# An antibody Fv against a Lachnospiraceae HPr protein

The surface this antibody Fv covers is a hydrophobic patch formed by the target's helices, together with the charged strands and loops beside it. The target is annotated as the PTS HPr component phosphorylation site of Lachnospiraceae bacterium KH1T2. Nothing here comes from an assay: structures and binding effects alike are model predictions.

Target sequence: MKKCLKINLKNEKQIKEFCNINAKSECDIDVEKGRGYIDGKSILGVLSLNLMKPIQVFLFGDDERIEELENQYKVSDLIFEG

Starting Fv: VH: QVQLVQSGAEVKKPGSSVKVSCKASGGIYRKSLFSWVRQAPGQGLEWMGWIVPVLGMANYAQKFQGRVIITADESSNTAYMELNSLKSEDTAVYYCAKDEGSYDSSGSSDYSDAFYIWGQGTMVTVSS VL: DIVLTQTPLSLPVSLGDQASISCRSSQSNPGRKANERFHWYLQKPGQSPKLLIYKGSYRVSGVPDRFSGSGSGTDFTLKISRVEAEDLGVYFCSQAEGLDRQTFGAGTKLELK

Backbone model:
Amino acid sequence: MKKCLKINLKNEKQIKEFCNINAKSECDIDVEKGRGYIDGKSILGVLSLNLMKPIQVFLFGDDERIEELENQYKVSDLIFEG
Amino acid sequence: QVQLVQSGAEVKKPGSSVKVSCKASGGIYRKSLFSWVRQAPGQGLEWMGWIVPVLGMANYAQKFQGRVIITADESSNTAYMELNSLKSEDTAVYYCAKDEGSYDSSGSSDYSDAFYIWGQGTMVTVSS
Amino acid sequence: DIVLTQTPLSLPVSLGDQASISCRSSQSNPGRKANERFHWYLQKPGQSPKLLIYKGSYRVSGVPDRFSGSGSGTDFTLKISRVEAEDLGVYFCSQAEGLDRQTFGAGTKLELK
């Protein structure tokens, strides 16, 4: 199963929250960077992104794991809905 | 090119502390992850932890949790590792190491968490 | 915590031999990007470790093409097609996981017979 989300990381707190949430997840998490992707579980990978704008995130896993991860993003107010 | 230059060798008694410095020269000290790795005589490499200076965020290997403090001073481009309550088993060469650190905001995807740059090592000897 | 098992721990060779070093990860559920977090280092006597191969197969600039890395999932291999004297030393594999936590293998000593 694959799900696409937009994530907004506006400050250091949100960067740390995103990385911590991802590290605990069993999902694979790809984040779009130019024409390629970085590992959403890597703090170096996340820091390499242009965080001035929302980032495109792809979640891979079973439906239950993806829903759990998406809910954690929502609780931390990371989802961009524009 | 970035170079990592570490403080000199130290001889310490059990129960004391040591603080090793690692100065990054010739490069940009941004969006980098500085790690400390040690190697006891005749042994392999053991990761101790890292710091991300721009975030003030540190993470430690469980073995060292509670005994190690990793800090950074961005104004001097220097990272520090302090190890407390020293034991003879802490006798080792201590290395700082970092990723390449050359990522830009243009969308380049070629990043790596490998330790591309290593300090020269600092021998810490713990003996009574 | 991940454990990386390197085999062999000692690899005696003659110059010109092919050498092969294996690294197996205890990670039970490797992600689709396991290769990208797997690296190889060489430590020559009296020196700091040096990065040799990153992301499983990419050579660092200046590393000769007689070095090749391969593997996926939990099994990774470093090969040297023709060993030269400058290749002698201890080879370490490493794997990063989660928040860039690193684990090293115990090392493989490449030495002359």

Binder residues carry H: for the heavy chain or L: for the light chain, and residues without a prefix belong to the target. Numbering runs sequentially along each chain and follows no antibody scheme. Each trial is compared with the parent sequence, meaning the best design up to that point.

At the start, the heavy chain covers I43, L44 and L47. CDR-L1 faces the acidic D30 and D39, while CDR-L3 reaches C19, A23 and S42.

## Trial 1: L:G31W

L:G31 in CDR-L1 only grazes D28. With tryptophan in its place, the design ranks about the same, and the parent sequence stays.

The indole lies against D28 and F60, but L:R32 loses F60, and L:K33 loses its salt bridge to D30 and its packing against D39. The large ring probably gains about as much as it costs its neighbours.

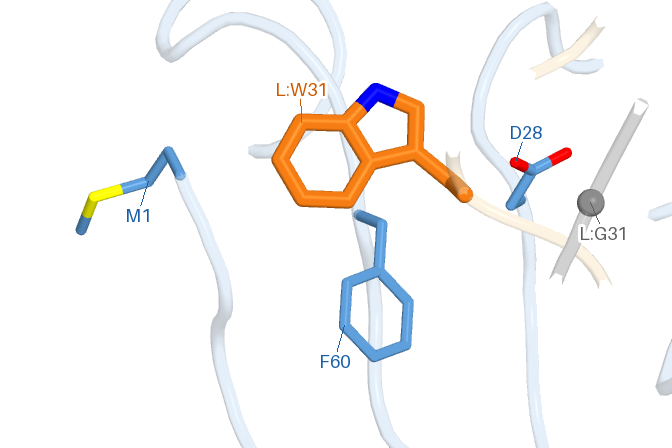
L:G31W near M1, D28 and F60, with the old binder laid onto the new pose, the old residue in gray, the new one in orange and target residues in blue. Each close-up shows one of several predicted models, with close polar atoms joined by dashes; the text counts only contacts that most of the models share.

## Trial 2: H:V52L

H:V52 in CDR-H2 just reaches I43 and L47. Changing it to leucine is expected to enhance affinity, and the change enters the parent sequence.

Leucine rests against both residues, and H:L33 gains a contact with I43. The longer side chain probably fills a gap over the hydrophobic patch, burying more nonpolar surface without adding a group that needs a hydrogen bond partner.

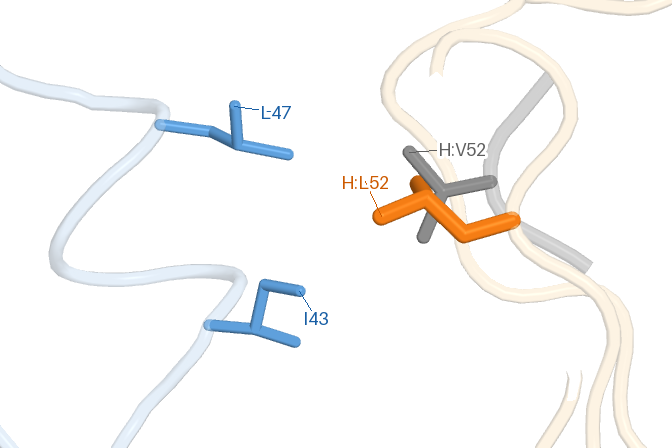
H:V52L with target residues I43 and L47.

## Trial 3: H:D110S

Serine replaces H:D110, a CDR-H3 residue in marginal contact with K33. Computed binding is essentially unchanged, and the aspartate stays.

The serine is just as peripheral, while elsewhere L:K33 gains a hydrogen bond to the backbone of target Y37. The aspartate has no salt bridge to lose, which may explain why its charge is dispensable despite the nearby lysine.

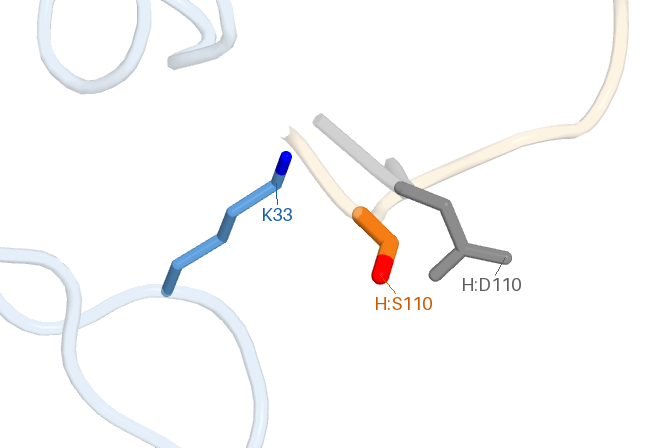
H:D110S beside target K33.

## Trial 4: H:D99Y

H:D99 in CDR-H3 sits against L44 and is changed to tyrosine. The modelled interface deteriorates, so the change is dropped.

Tyrosine still meets L44, and H:L55 gains I43, but H:L33 loses I43 and L:R37 loses S42. An aromatic ring often suits a leucine neighbour, yet here its bulk seems to disturb the surrounding fit.

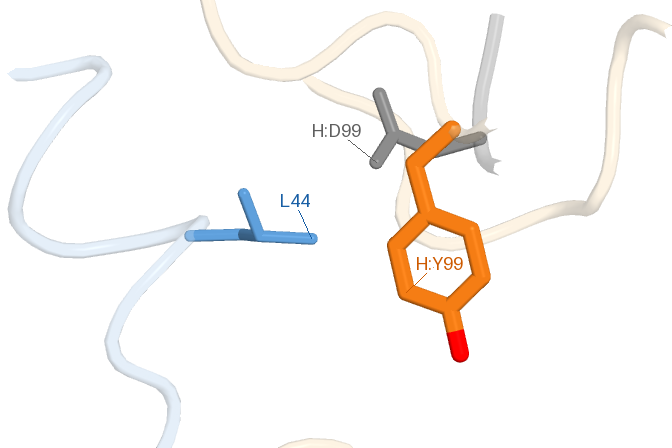
H:D99Y next to target L44.

## Trial 5: H:Y111D

H:Y111 in CDR-H3 spreads across I38, L44, G45 and S48. An aspartate here ranks level with the parent sequence and is not adopted.

Of those contacts it keeps only I38, but it forms a salt bridge with K33. H:V54 also gains L47, while L:D100 loses its hydrogen bond to S42. The new charge pair may offset the lost packing.

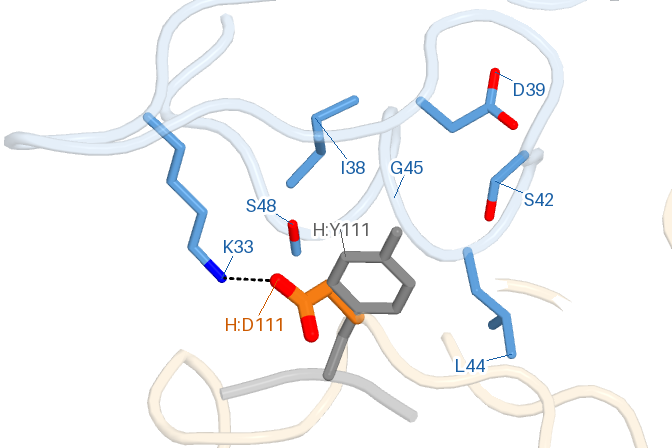
H:Y111D among target K33, I38, L44, G45 and S48.

## Trial 6: H:S109Q

This trial puts glutamine at H:S109, a CDR-H3 residue joined to K33 by a backbone hydrogen bond. Predicted affinity hardly moves, and the parent sequence stands.

The hydrogen bond disappears, leaving glutamine only brushing K33. That bond therefore appears to contribute little.

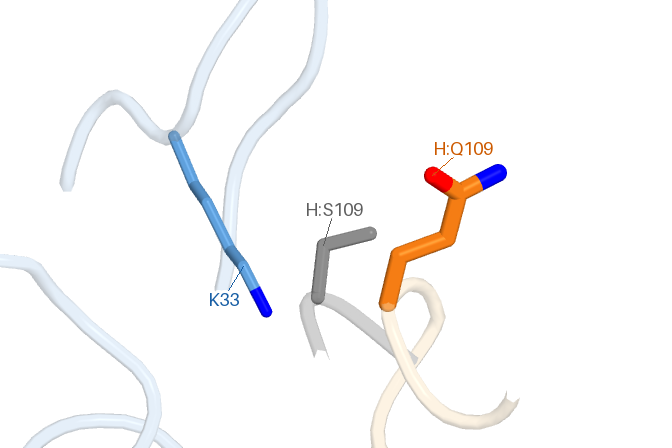
H:S109Q alongside target K33.

## Trial 7: H:L52I + H:V54K

Both changes fall in CDR-H2, where H:L52 lies against I43 and L47, and H:V54 lightly contacts E12 and L47. Computed binding goes down, and neither is kept.

Isoleucine retains both partners, but H:L33 loses I43. The lysine skims E12 without forming a salt bridge, and H:S108 gains a backbone hydrogen bond to K33. Isoleucine, branched closer to the backbone, may fit less well, or the lysine's charge may be unwelcome near L47. The pair does not separate these causes.

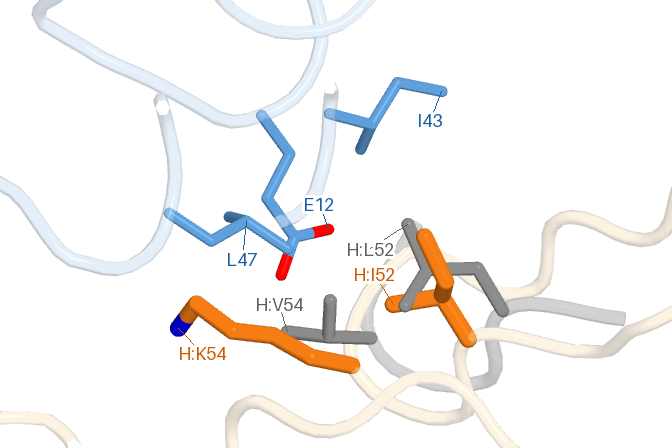
H:L52I + H:V54K with target E12, I43 and L47.

## Trial 8: H:L52I + H:S108F

Isoleucine again replaces the leucine over I43 and L47, now with phenylalanine at H:S108, a CDR-H3 position with no consistent target contact in the parent sequence. The pair ranks worse and is set aside.

Isoleucine keeps its partners, and phenylalanine scarcely reaches K33. H:L55 trades packing against K16 for I43 and L47, and H:L33 again loses I43. This recurring loss casts suspicion on isoleucine, although that change is not tested alone.

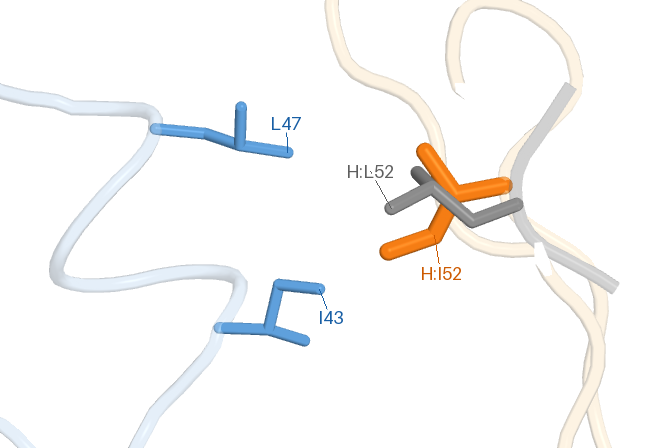
H:L52I facing target I43 and L47.

## Trial 9: H:L33D

H:L33 in CDR-H1 nestles against I43 and L44. Replacing it with aspartate is expected to reduce affinity sharply, and leucine stays.

The variant cannot be placed reliably on the target, so there are no new contacts to read. A likely cause is that a carboxylate here would have to shed its water against hydrocarbon side chains that offer neither countercharge nor hydrogen bonds.

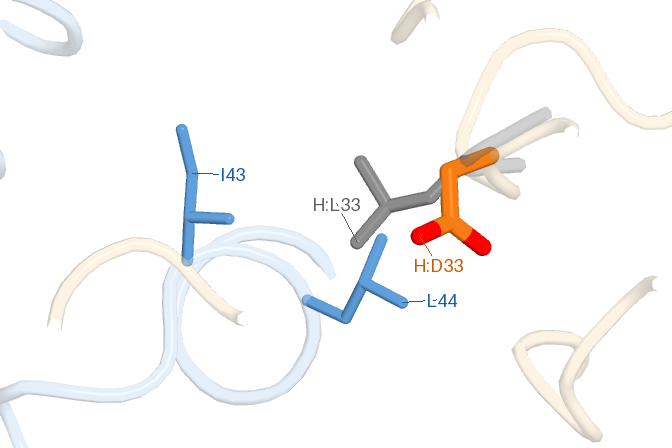
H:L33D shown with target I43 and L44.

## Trial 10: H:A58T + H:S109G

H:A58 in CDR-H2, which has no lasting target contact, becomes threonine, and H:S109, with its backbone hydrogen bond to K33, becomes glycine. The ranking is much the same, and the parent sequence is retained.

Threonine also stays out of the interface, and glycine keeps only a faint contact with K33. As in trial 6, the hydrogen bond looks expendable.

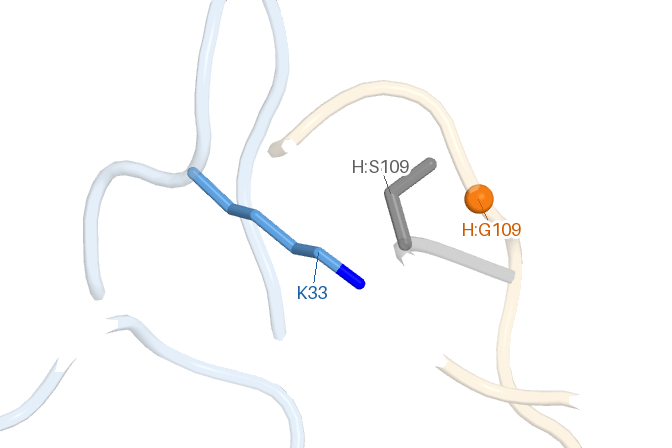
H:S109G near target K33.

## Trial 11: H:S109D + L:L99Y

Aspartate replaces the same serine beside K33. Tyrosine replaces L:L99 in CDR-L3, which contacts C19 and A23 and shares a backbone-to-backbone hydrogen bond with K41. Together they send computed binding down, and both are discarded.

The aspartate only grazes K33. Tyrosine meets C19 and N20, giving up A23 and the K41 bond. Since position H:109 tolerates glutamine and glycine, an oversized ring at L:99 is the likelier cause, though a cost from the aspartate cannot be excluded.

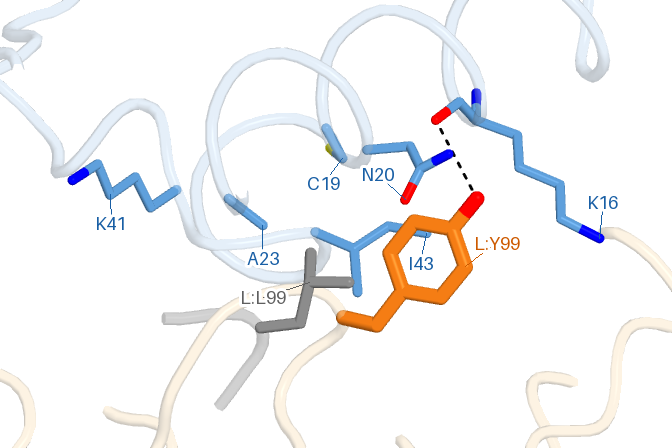
L:L99Y among target C19, N20, A23 and K41.

## Trial 12: H:Y111R

The tyrosine covering I38, L44, G45 and S48 now becomes arginine. No clear shift in affinity is predicted, so tyrosine remains.

Arginine packs against L44 alone. H:V54 gains L47, while H:W50 and H:M57 lose I43 and L:D100 loses its hydrogen bond to S42. The contacts do not explain why these losses cost so little. With either charge accepted, the position appears permissive despite its broad footprint.

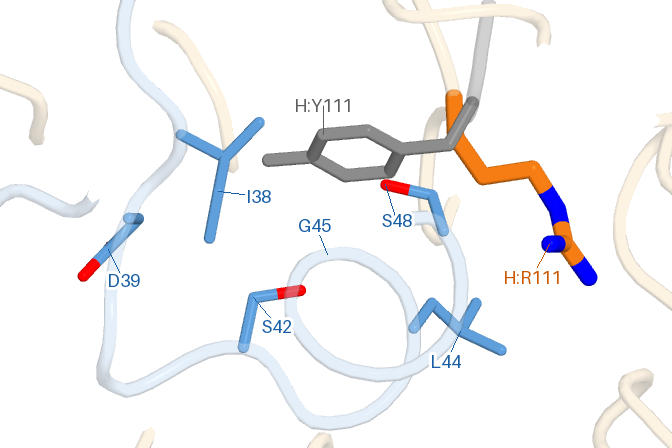
H:Y111R with target I38, L44, G45 and S48.

## Trial 13: L:R37Y

L:R37 in CDR-L1 forms a salt bridge with D39 and leans on S42. With tyrosine there, the modelled interface improves, and the change joins the parent sequence.

Tyrosine hydrogen bonds to D39 and packs against both D39 and S42, while H:V54 gains L47. The ring probably offers a more rigid, closer fit than a flexible cation while still giving the carboxylate a polar partner.

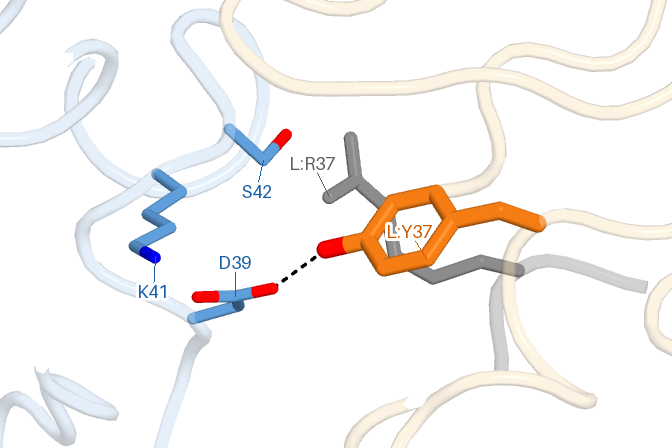
L:R37Y beside target D39, K41 and S42.

## Trial 14: L:D100E

L:D100 in CDR-L3 sits against S42 and hydrogen bonds to it and to the backbone of I43 and L44. Lengthening it to glutamate leaves computed binding about where it is, and the change is not carried forward.

Glutamate preserves these interactions and adds packing against I43 and L44. What probably counts is a carboxylate accepting hydrogen bonds at the start of the target helix, which either residue supplies.

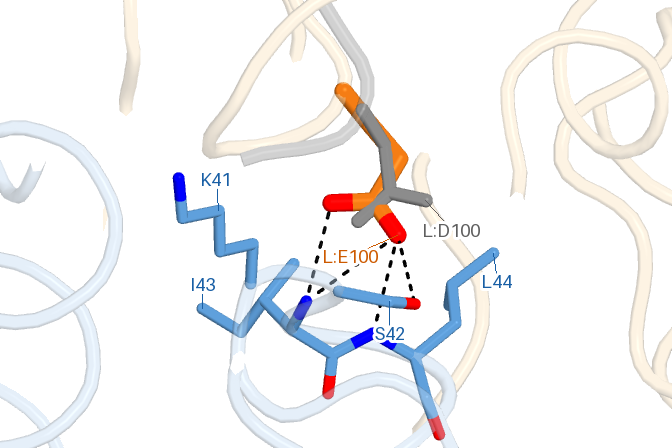
L:D100E with target K41, S42, I43 and L44.

## Trial 15: L:G31S + L:G98P

Serine replaces L:G31, at the fringe of D28, and proline replaces L:G98 in CDR-L3, which hardly reaches A23 and K41. This design ranks better, and both changes pass into the parent sequence.

Serine remains marginal at D28, whereas proline settles against A23 and K41. Proline may also stiffen the loop, lowering the cost of ordering it on the target. The contacts point to proline, but neither change is isolated, so the gain belongs to the pair.

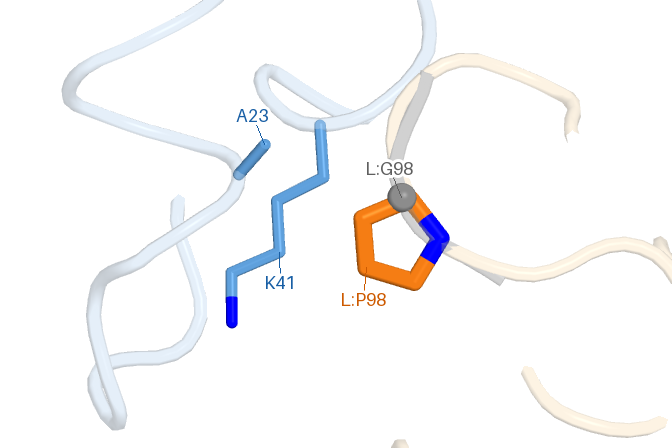
L:G98P next to target A23 and K41.

## Trial 16: L:Y37K

L:Y37, which hydrogen bonds to D39 and lies against it, is changed to lysine. The modelled interface deteriorates severely, and tyrosine is kept.

Lysine makes a salt bridge with D39 but lacks the ring's packing. Elsewhere, H:L33 loses I43, H:V54 loses L47, and H:Y111 loses a hydrogen bond to the D39 backbone. New contacts of H:Y111 with S48, L:S31 with D28 and L:L99 with I43 do not compensate. Both arginine and lysine pair with D39 yet rank below tyrosine, suggesting that shape matters more than charge here, perhaps by helping to seat the heavy chain.

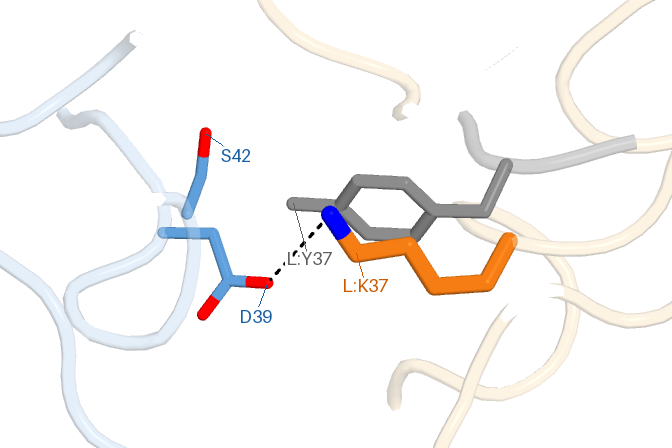
L:Y37K with target D39 and S42.

## The resulting design

The best design carries H:V52L + L:G31S + L:R37Y + L:G98P. It ranks far better than the start, and its interface is predicted with confidence.

Final Fv: VH: QVQLVQSGAEVKKPGSSVKVSCKASGGIYRKSLFSWVRQAPGQGLEWMGWILPVLGMANYAQKFQGRVIITADESSNTAYMELNSLKSEDTAVYYCAKDEGSYDSSGSSDYSDAFYIWGQGTMVTVSS VL: DIVLTQTPLSLPVSLGDQASISCRSSQSNPSRKANEYFHWYLQKPGQSPKLLIYKGSYRVSGVPDRFSGSGSGTDFTLKISRVEAEDLGVYFCSQAEPLDRQTFGAGTKLELK

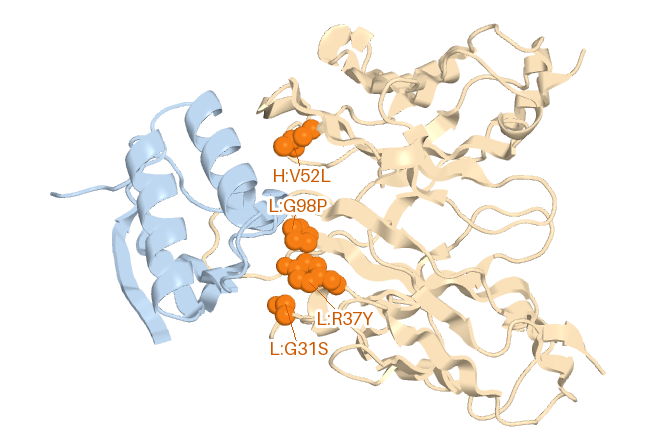
The whole final complex, with the target in pale blue, the binder in pale orange and side chains that differ from the start as orange spheres.

## What this target wants from a binder

The predictions favor a closely fitted nonpolar cover over I43, L44 and L47, with leucines at H:33 and H:52 supported by H:W50, H:V54 and H:M57. Beside this patch, they favor tyrosine at L:37, which both hydrogen bonds to D39 and packs against it. A carboxylate of either length at L:100 serves S42 and the backbone of I43 and L44.

Around C19, A23 and K41, the preferred design has leucine at L:99 and proline at L:98, the latter introduced together with serine at L:31. L:R32 and L:K33 supply salt bridges to the acidic group of D28, D30 and D39, although no trial changes them. CDR-H3 positions H:109 to H:111 appear tolerant, with no predicted gain from the changes tried.

The predictions argue most strongly against aspartate at H:33 and lysine at L:37, and also against tyrosine at H:99. Isoleucine at H:52 and tyrosine at L:99 look unfavorable too, though that evidence comes only from paired changes.